The target is a nucleotidyltransferase domain-containing protein from an unclassified Streptomyces.

Target sequence: MIRNVRIPSWLSSLLREAIFDFLGSTHCVEIFFFGSITRTAADQNGDVDILVIYEEGALKLAHAFCSHLRSLTTHPPLDVIALSRQEERETSFVAIVGAKRFWPPP

Starting nanobody, numbered sequentially along the chain: QVQLQESGGGLVQAGGSLRLSCAASGTIIRYYVFGWYRQAPGKERELVAGITKDGETHYADSVKSRFTISRDNAKNTVYLQMNSLKPEDTAVYYCAALRLRGPAQFYWGQGTQVTVSS

Predicted structure:
């Protein structure tokens, strides 16, 4: 059982609003956090590493969504990486970085 | 163009140790995540160990506590220390890098053979 990711509530709210606004109820992406934010309380000045995994038919939507996420804040910057389901299968990137799921919720 | 070259493989008796190196050229590895993967004959490639840009490490259960991944950014090199080797560790070992800034890009090394005899 994976416990919830410990991220600031302002960031969680910002991302949930972006998801509803941009994706609606579509379940074509998964969103994870990785890097320093997953290990300790986030410094508001530190970068936030986000992984978006998208289904093969959702490439254009996923890339547009990732561009939207990158525009949400400059302090802290959101470093957004997008991988297809196949790329994740080939690399096991979630495992390699210890990424923690944010969306869909556990 | 990023190029990765593995070295340090070879033949070793069970219980022995090897240290693999992954030398990177064409870039500075500061903003890369690295993984060591292995592929035994007739099997799919599997993740063995990973290391983030910040030095956080993650391991497959089958190698946890026996293998240690590390990075030396000054030497532009990633290492895999393999202790207490078992015959089932026999495989070609590959280093791979993922760039975290700009478009995601994966780079793979050519592989180095590790053979563990009984």

Every structure and outcome here comes from a prediction model, and no binding was measured.

## Design 1: G50->P

Q: What does G50->P do in the nanobody's CDR2?

A: It is predicted to be severely damaging. G50 only grazes the target's I96, and with proline the model finds no reliable binding arrangement. The ring may crowd this spot or distort the backbone.

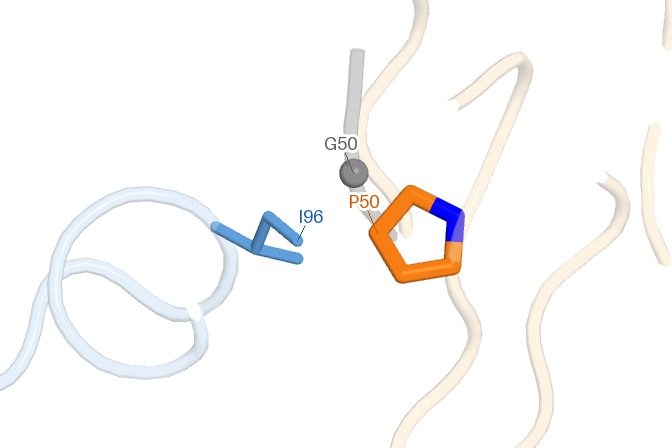
G50->P beside target I96, with the old side chain gray, the new one orange and target residues blue. These views use one predicted model apiece and draw its polar contacts as dashes; the discussion ignores those that don't recur across predictions.

## Design 2: G102->R

Q: What happens with G102->R in CDR3?

A: The swap is predicted to improve binding. Glycine has no lasting target contact, while arginine lies against the target's helical R70. Both are positive, so any benefit plausibly comes from packing despite the charge. Other contacts shift too, with the binder's L100 reaching target L83. This design becomes the template.

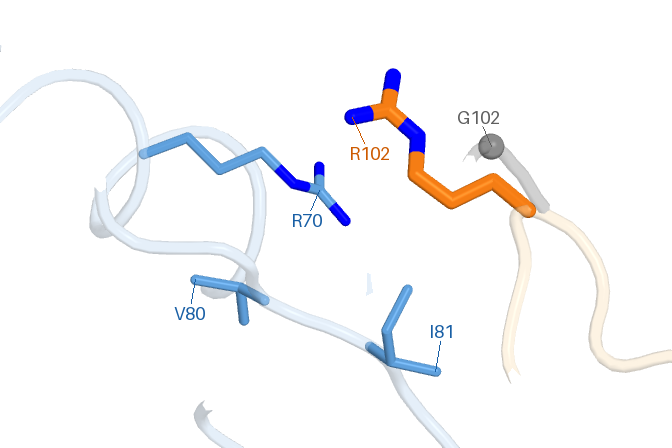
G102->R with target R70, V80 and I81.

## Design 3: L100->Q

Q: How does L100->Q in CDR3 fare?

A: It is predicted to impair binding sharply. Leucine sits against the target's F34, I81, L83 and F93, and glutamine keeps all but L83. A polar amide may be a poor match for this oily patch, though contacts also move elsewhere. The template keeps leucine.

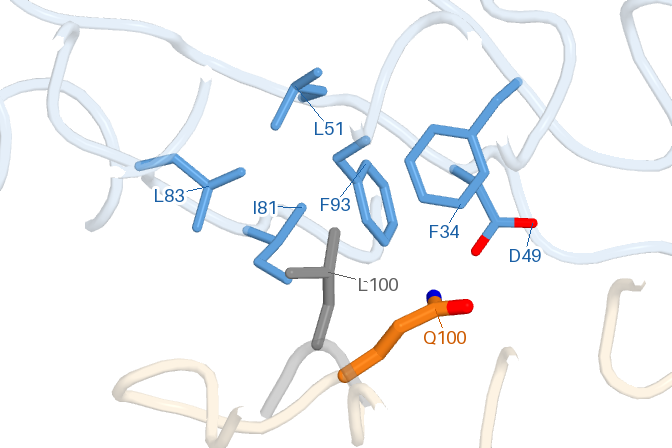
L100->Q with target F34, I81, L83 and F93.

## Design 4: L98->I

Q: What comes of L98->I in CDR3?

A: This swap is predicted to be advantageous. Leucine touches the target's T91, and isoleucine adds F93 on the same helical stretch, suggesting that its branching fits better. The binder's D54 loses its salt bridge to target R39, and L100 lets go of target L83. I98 joins the template.

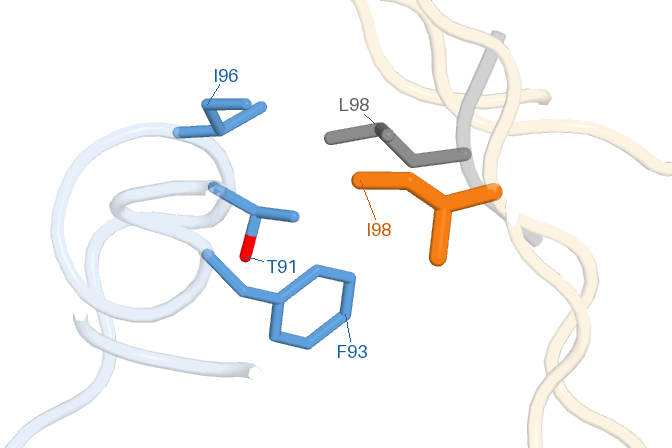
L98->I with target T91, F93 and I96.

## Design 5: H58->I and I98->Y

Q: What if H58->I in CDR2 is paired with I98->Y in CDR3?

A: Together they are predicted to be very damaging. H58 hydrogen bonds to the backbone of target A95. Isoleucine still rests on A95 and I96 but cannot make that bond. The bulkier Y98 keeps target T91 and loses F93. Either loss could matter, and neither swap is kept.

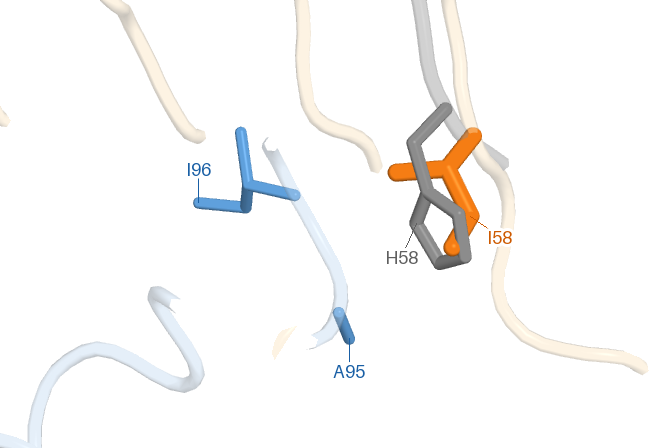
H58->I with target A95 and I96.

## Design 6: E56->I and A104->V

Q: How do E56->I in CDR2 and A104->V in CDR3 combine?

A: The pair is predicted to improve binding. I56 stays against the target's loop residue R39, giving up glutamate's salt bridge. A104 only skims target A82 and L83, whereas valine settles onto I81 and L83 of that strand. Extra hydrophobic packing is a plausible explanation, but the swaps are not tested separately. Both enter the template.

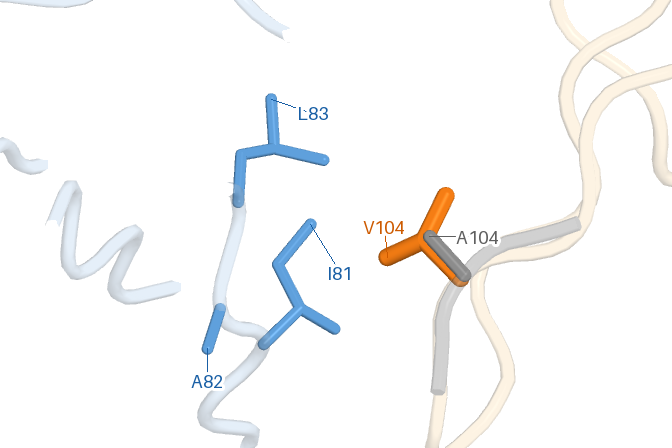
A104->V with target I81, A82 and L83.

## Design 7: K53->P and L100->Q

Q: What about K53->P in CDR2 together with L100->Q in CDR3?

A: The combination is predicted to be tolerated, with no real change. Neither lysine nor proline at 53 holds a target contact here. Q100 keeps target F93 but loses F34 and I81. The contacts do not explain why glutamine costs so much in design 3 and passes here, where both the template and the accompanying swap differ. The template stays as it is.

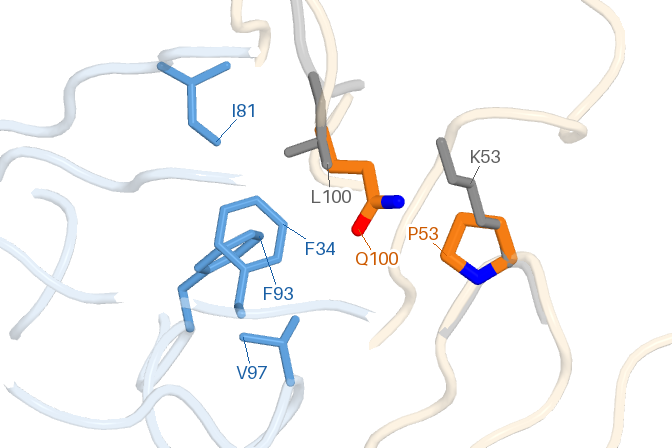
L100->Q and K53->P with target F34, I81, F93 and V97.

## Design 8: I98->V

Q: What does I98->V do in CDR3?

A: Binding is predicted to be impaired. Isoleucine spans the target's T91 and F93, while valine, a carbon shorter, reaches only F93. Of the residues tried here, only isoleucine touches both on these templates, which may explain its edge. It stays.

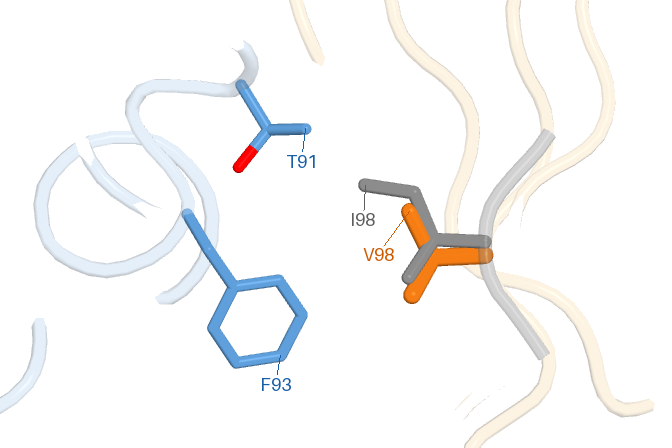
I98->V with target T91 and F93.

## Design 9: L100->F

Q: What is the effect of L100->F in CDR3?

A: It is predicted to be highly damaging. Phenylalanine meets the same target residues as leucine, F34, I81 and F93, so the contacts alone give no explanation. The rigid ring may fit awkwardly among them. L100 remains.

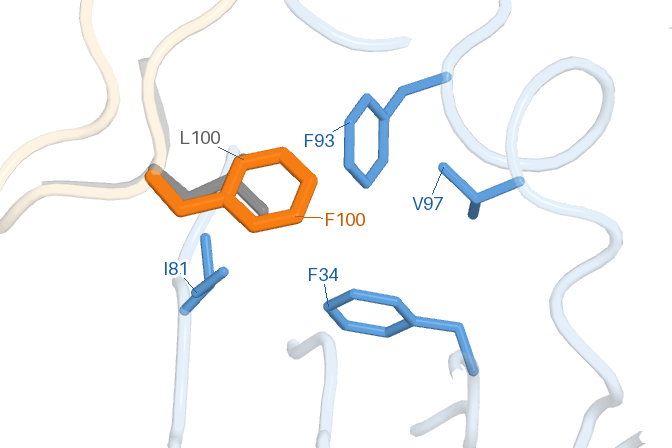
L100->F with target F34, I81, F93 and V97.

## Design 10: F106->A

Q: How does the design respond to F106->A in CDR3?

A: The swap is predicted to impair binding. The ring covers the target's strand residue L83 and helical E87 and T91, while alanine just brushes T91. The lost packing probably accounts for the drop, and the template keeps F106.

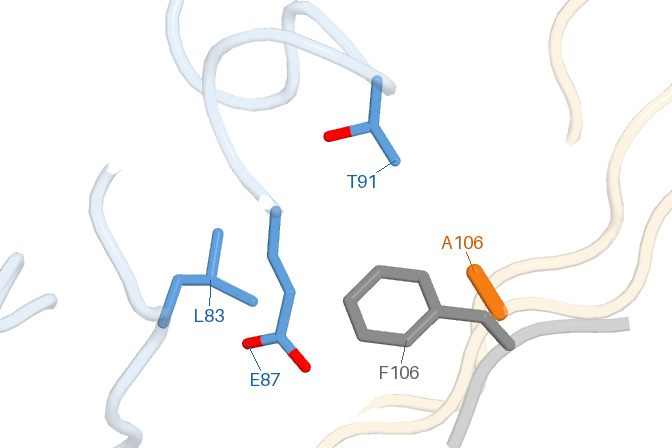
F106->A with target L83, E87 and T91.

## Design 11: V33->S and F106->L

Q: What follows from V33->S in CDR1 plus F106->L in CDR3?

A: This design is predicted to impair binding greatly. V33 presses on the target's F93, which the small, polar serine hardly reaches. L106 holds target T91 but drops L83 and E87, and the binder's V104 loses target I81. Packing thins in several places, so the cost cannot be assigned to one swap. Both are discarded.

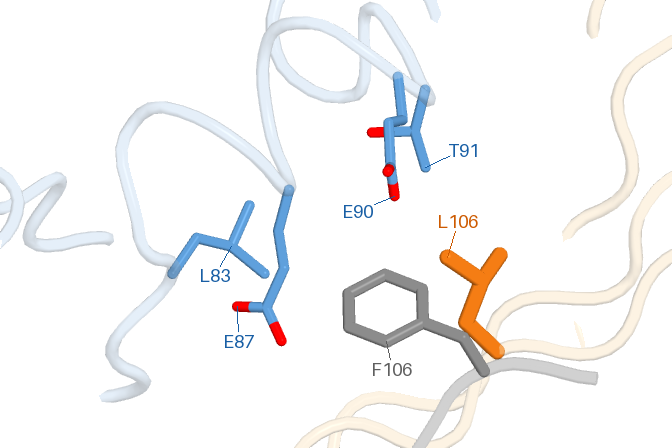
F106->L with target L83, E87, E90 and T91.

## Design 12: F106->I

Q: What does F106->I do in CDR3?

A: It is predicted to be tolerated, leaving binding about level. Isoleucine keeps the target's E87 and T91 and loses L83, while the binder's W108 picks up target E90. An aromatic ring seems optional if enough of the helix stays covered. With no gain, the template retains F106.

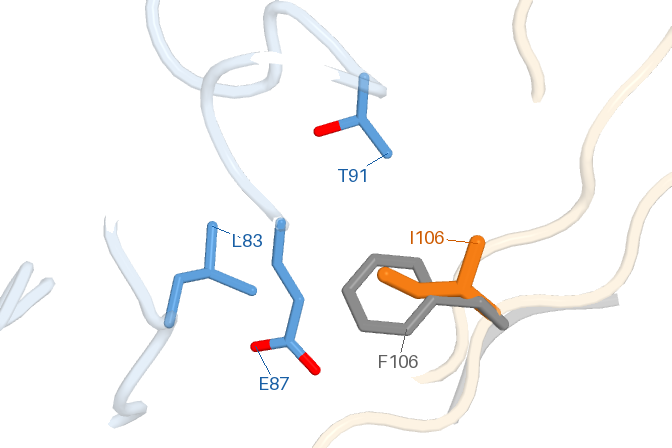
F106->I with target L83, E87 and T91.

## Design 13: Y31->N

Q: What happens with Y31->N in CDR1?

A: Predicted binding is essentially unchanged. Neither side chain makes a lasting target contact, which likely explains why such different residues are interchangeable. Y31 stays in the template.

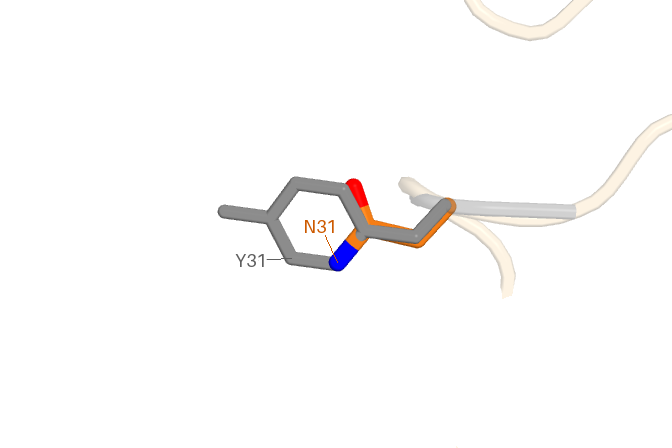
Y31->N, with no target residue near enough to draw.

## Design 14: T52->K

Q: How does T52->K in CDR2 fare?

A: The change is predicted to be strongly damaging. Like threonine, lysine touches the target's V97, but it brings a positive charge near target R39. The binder's V33 also loses target F93. Repulsion and disturbed packing may both contribute. Design 2 benefits despite a like-charge pairing, so charge alone is an uncertain guide. T52 is kept.

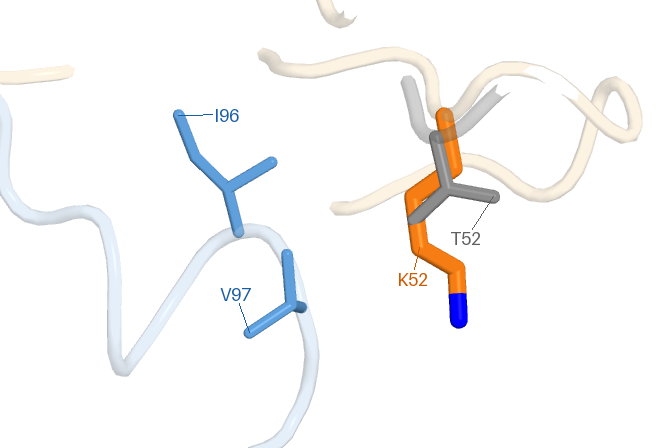
T52->K with target I96 and V97.

## Design 15: H58->W and L100->I

Q: What results from H58->W in CDR2 with L100->I in CDR3?

A: The two are predicted to be damaging. W58 still touches target A95 but loses histidine's backbone hydrogen bond and its contact with I96. I100 keeps target I81 and F93 but misses F34. The binder's V33 slips from target F93 to I96, and T52 leaves target V97. The new shapes may unsettle the fit, though their separate effects are unknown. Neither is adopted.

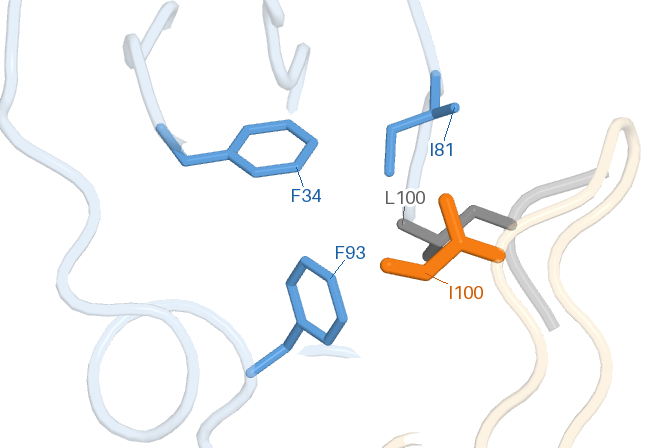
L100->I with target F34, I81 and F93.

## Design 16: G50->I and I56->W

Q: What do G50->I and I56->W do together in CDR2?

A: They are predicted to impair binding severely. In the template, G50 lies just beside target I96 and I56 rests on target R39. With both enlarged, the model cannot place the nanobody reliably. Crowding at 50 would fit design 1, but tryptophan may share the blame. The template is unchanged.

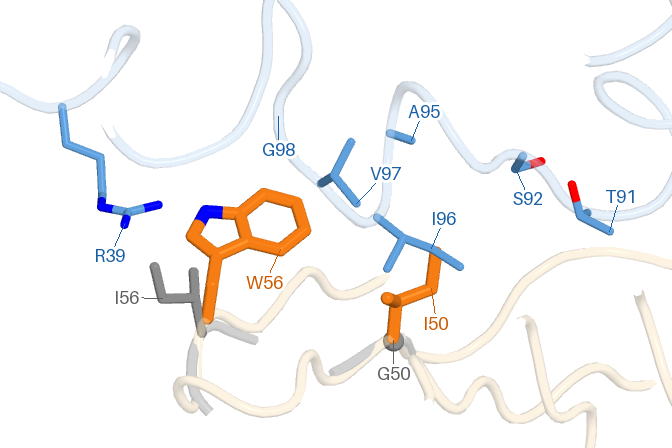
I56->W and G50->I laid onto the template's pose, with target R39, A95, I96 and V97.

## Design 17: G35->R and G50->E

Q: What about G35->R in CDR1 alongside G50->E in CDR2?

A: This pairing is predicted to be extremely damaging. Both glycines lightly touch the target's I96, and their replacement leaves no dependable model of the complex. Long, charged side chains probably find neither room nor a suitable partner against this hydrophobic residue. Both glycines stay.

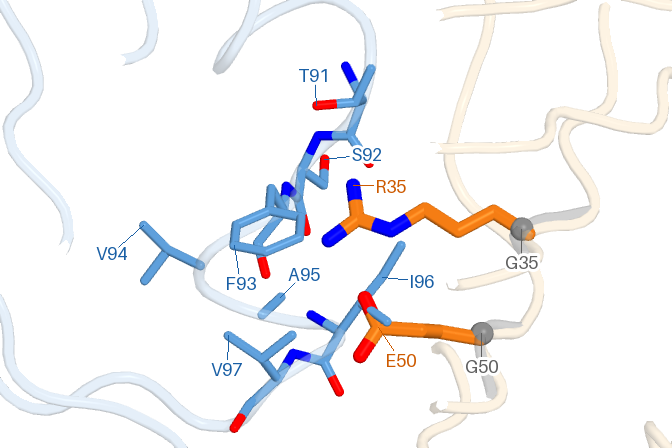
G35->R and G50->E laid onto the template's pose, with target F93, A95, I96 and V97.

## Design 18: V33->A

Q: What does V33->A do in CDR1?

A: It is predicted to impair binding heavily. Valine rests on the target's F93, whereas alanine makes no lasting contact. Along with the serine in design 11, this suggests that position 33 needs enough nonpolar bulk to reach the ring. V33 is retained.

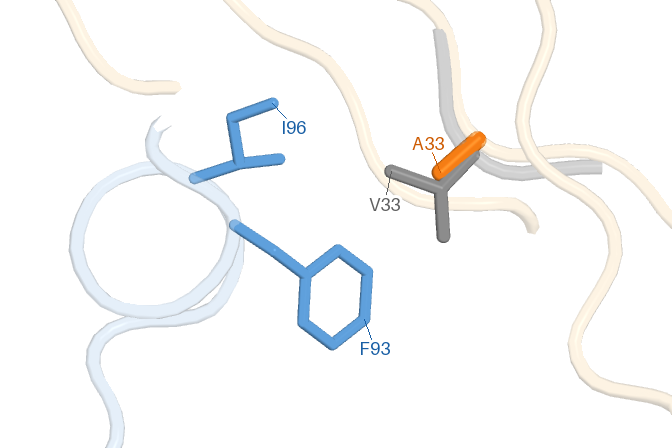
V33->A with target F93 and I96.

## What the target wants

The best design overall is design 6, which carries E56->I, L98->I, G102->R and A104->V. Its interface is modelled with confidence, and it is predicted to bind far better than the starting nanobody.

Final sequence: QVQLQESGGGLVQAGGSLRLSCAASGTIIRYYVFGWYRQAPGKERELVAGITKDGITHYADSVKSRFTISRDNAKNTVYLQMNSLKPEDTAVYYCAAIRLRRPVQFYWGQGTQVTVSS

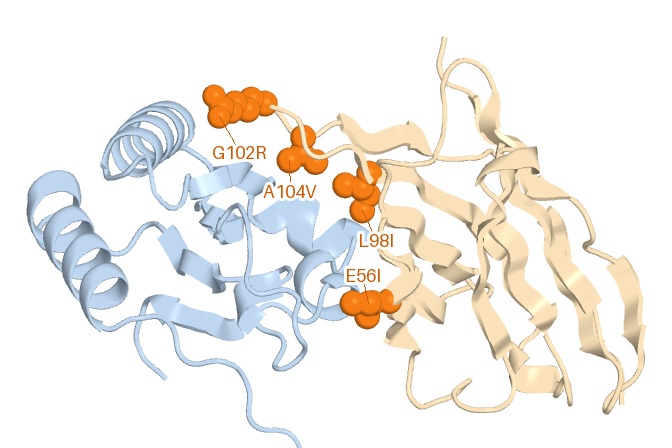
The final complex, with the target pale blue, the binder pale orange and the side chains that differ from the start as orange spheres.

The predictions favor closely sized hydrophobic side chains around the target's F93 and its I81 and L83 strand. On the binder, that means valine at 33, isoleucine at 98 and leucine at 100, although glutamine at 100 passes in one combination. Position 106 takes phenylalanine or isoleucine against target E87 and T91. V104 on the strand and I56 by target R39 are favored as a pair, and arginine at 102 is favored against target R70.

The modelled interface also keeps hydrogen bonds from the binder's H58 and Y37 to the target backbone at A95 and T91, and packing from its L47 onto target S92 and I96. H58 is only replaced in paired swaps, and the framework residues Y37 and L47 are untested.

The predictions argue against filling the space by target I96, where glycine is favored at binder position 50 and, less certainly, 35. They also disfavor lysine at 52, phenylalanine at 100, and trimming 33 or 106 to alanine or 98 to valine.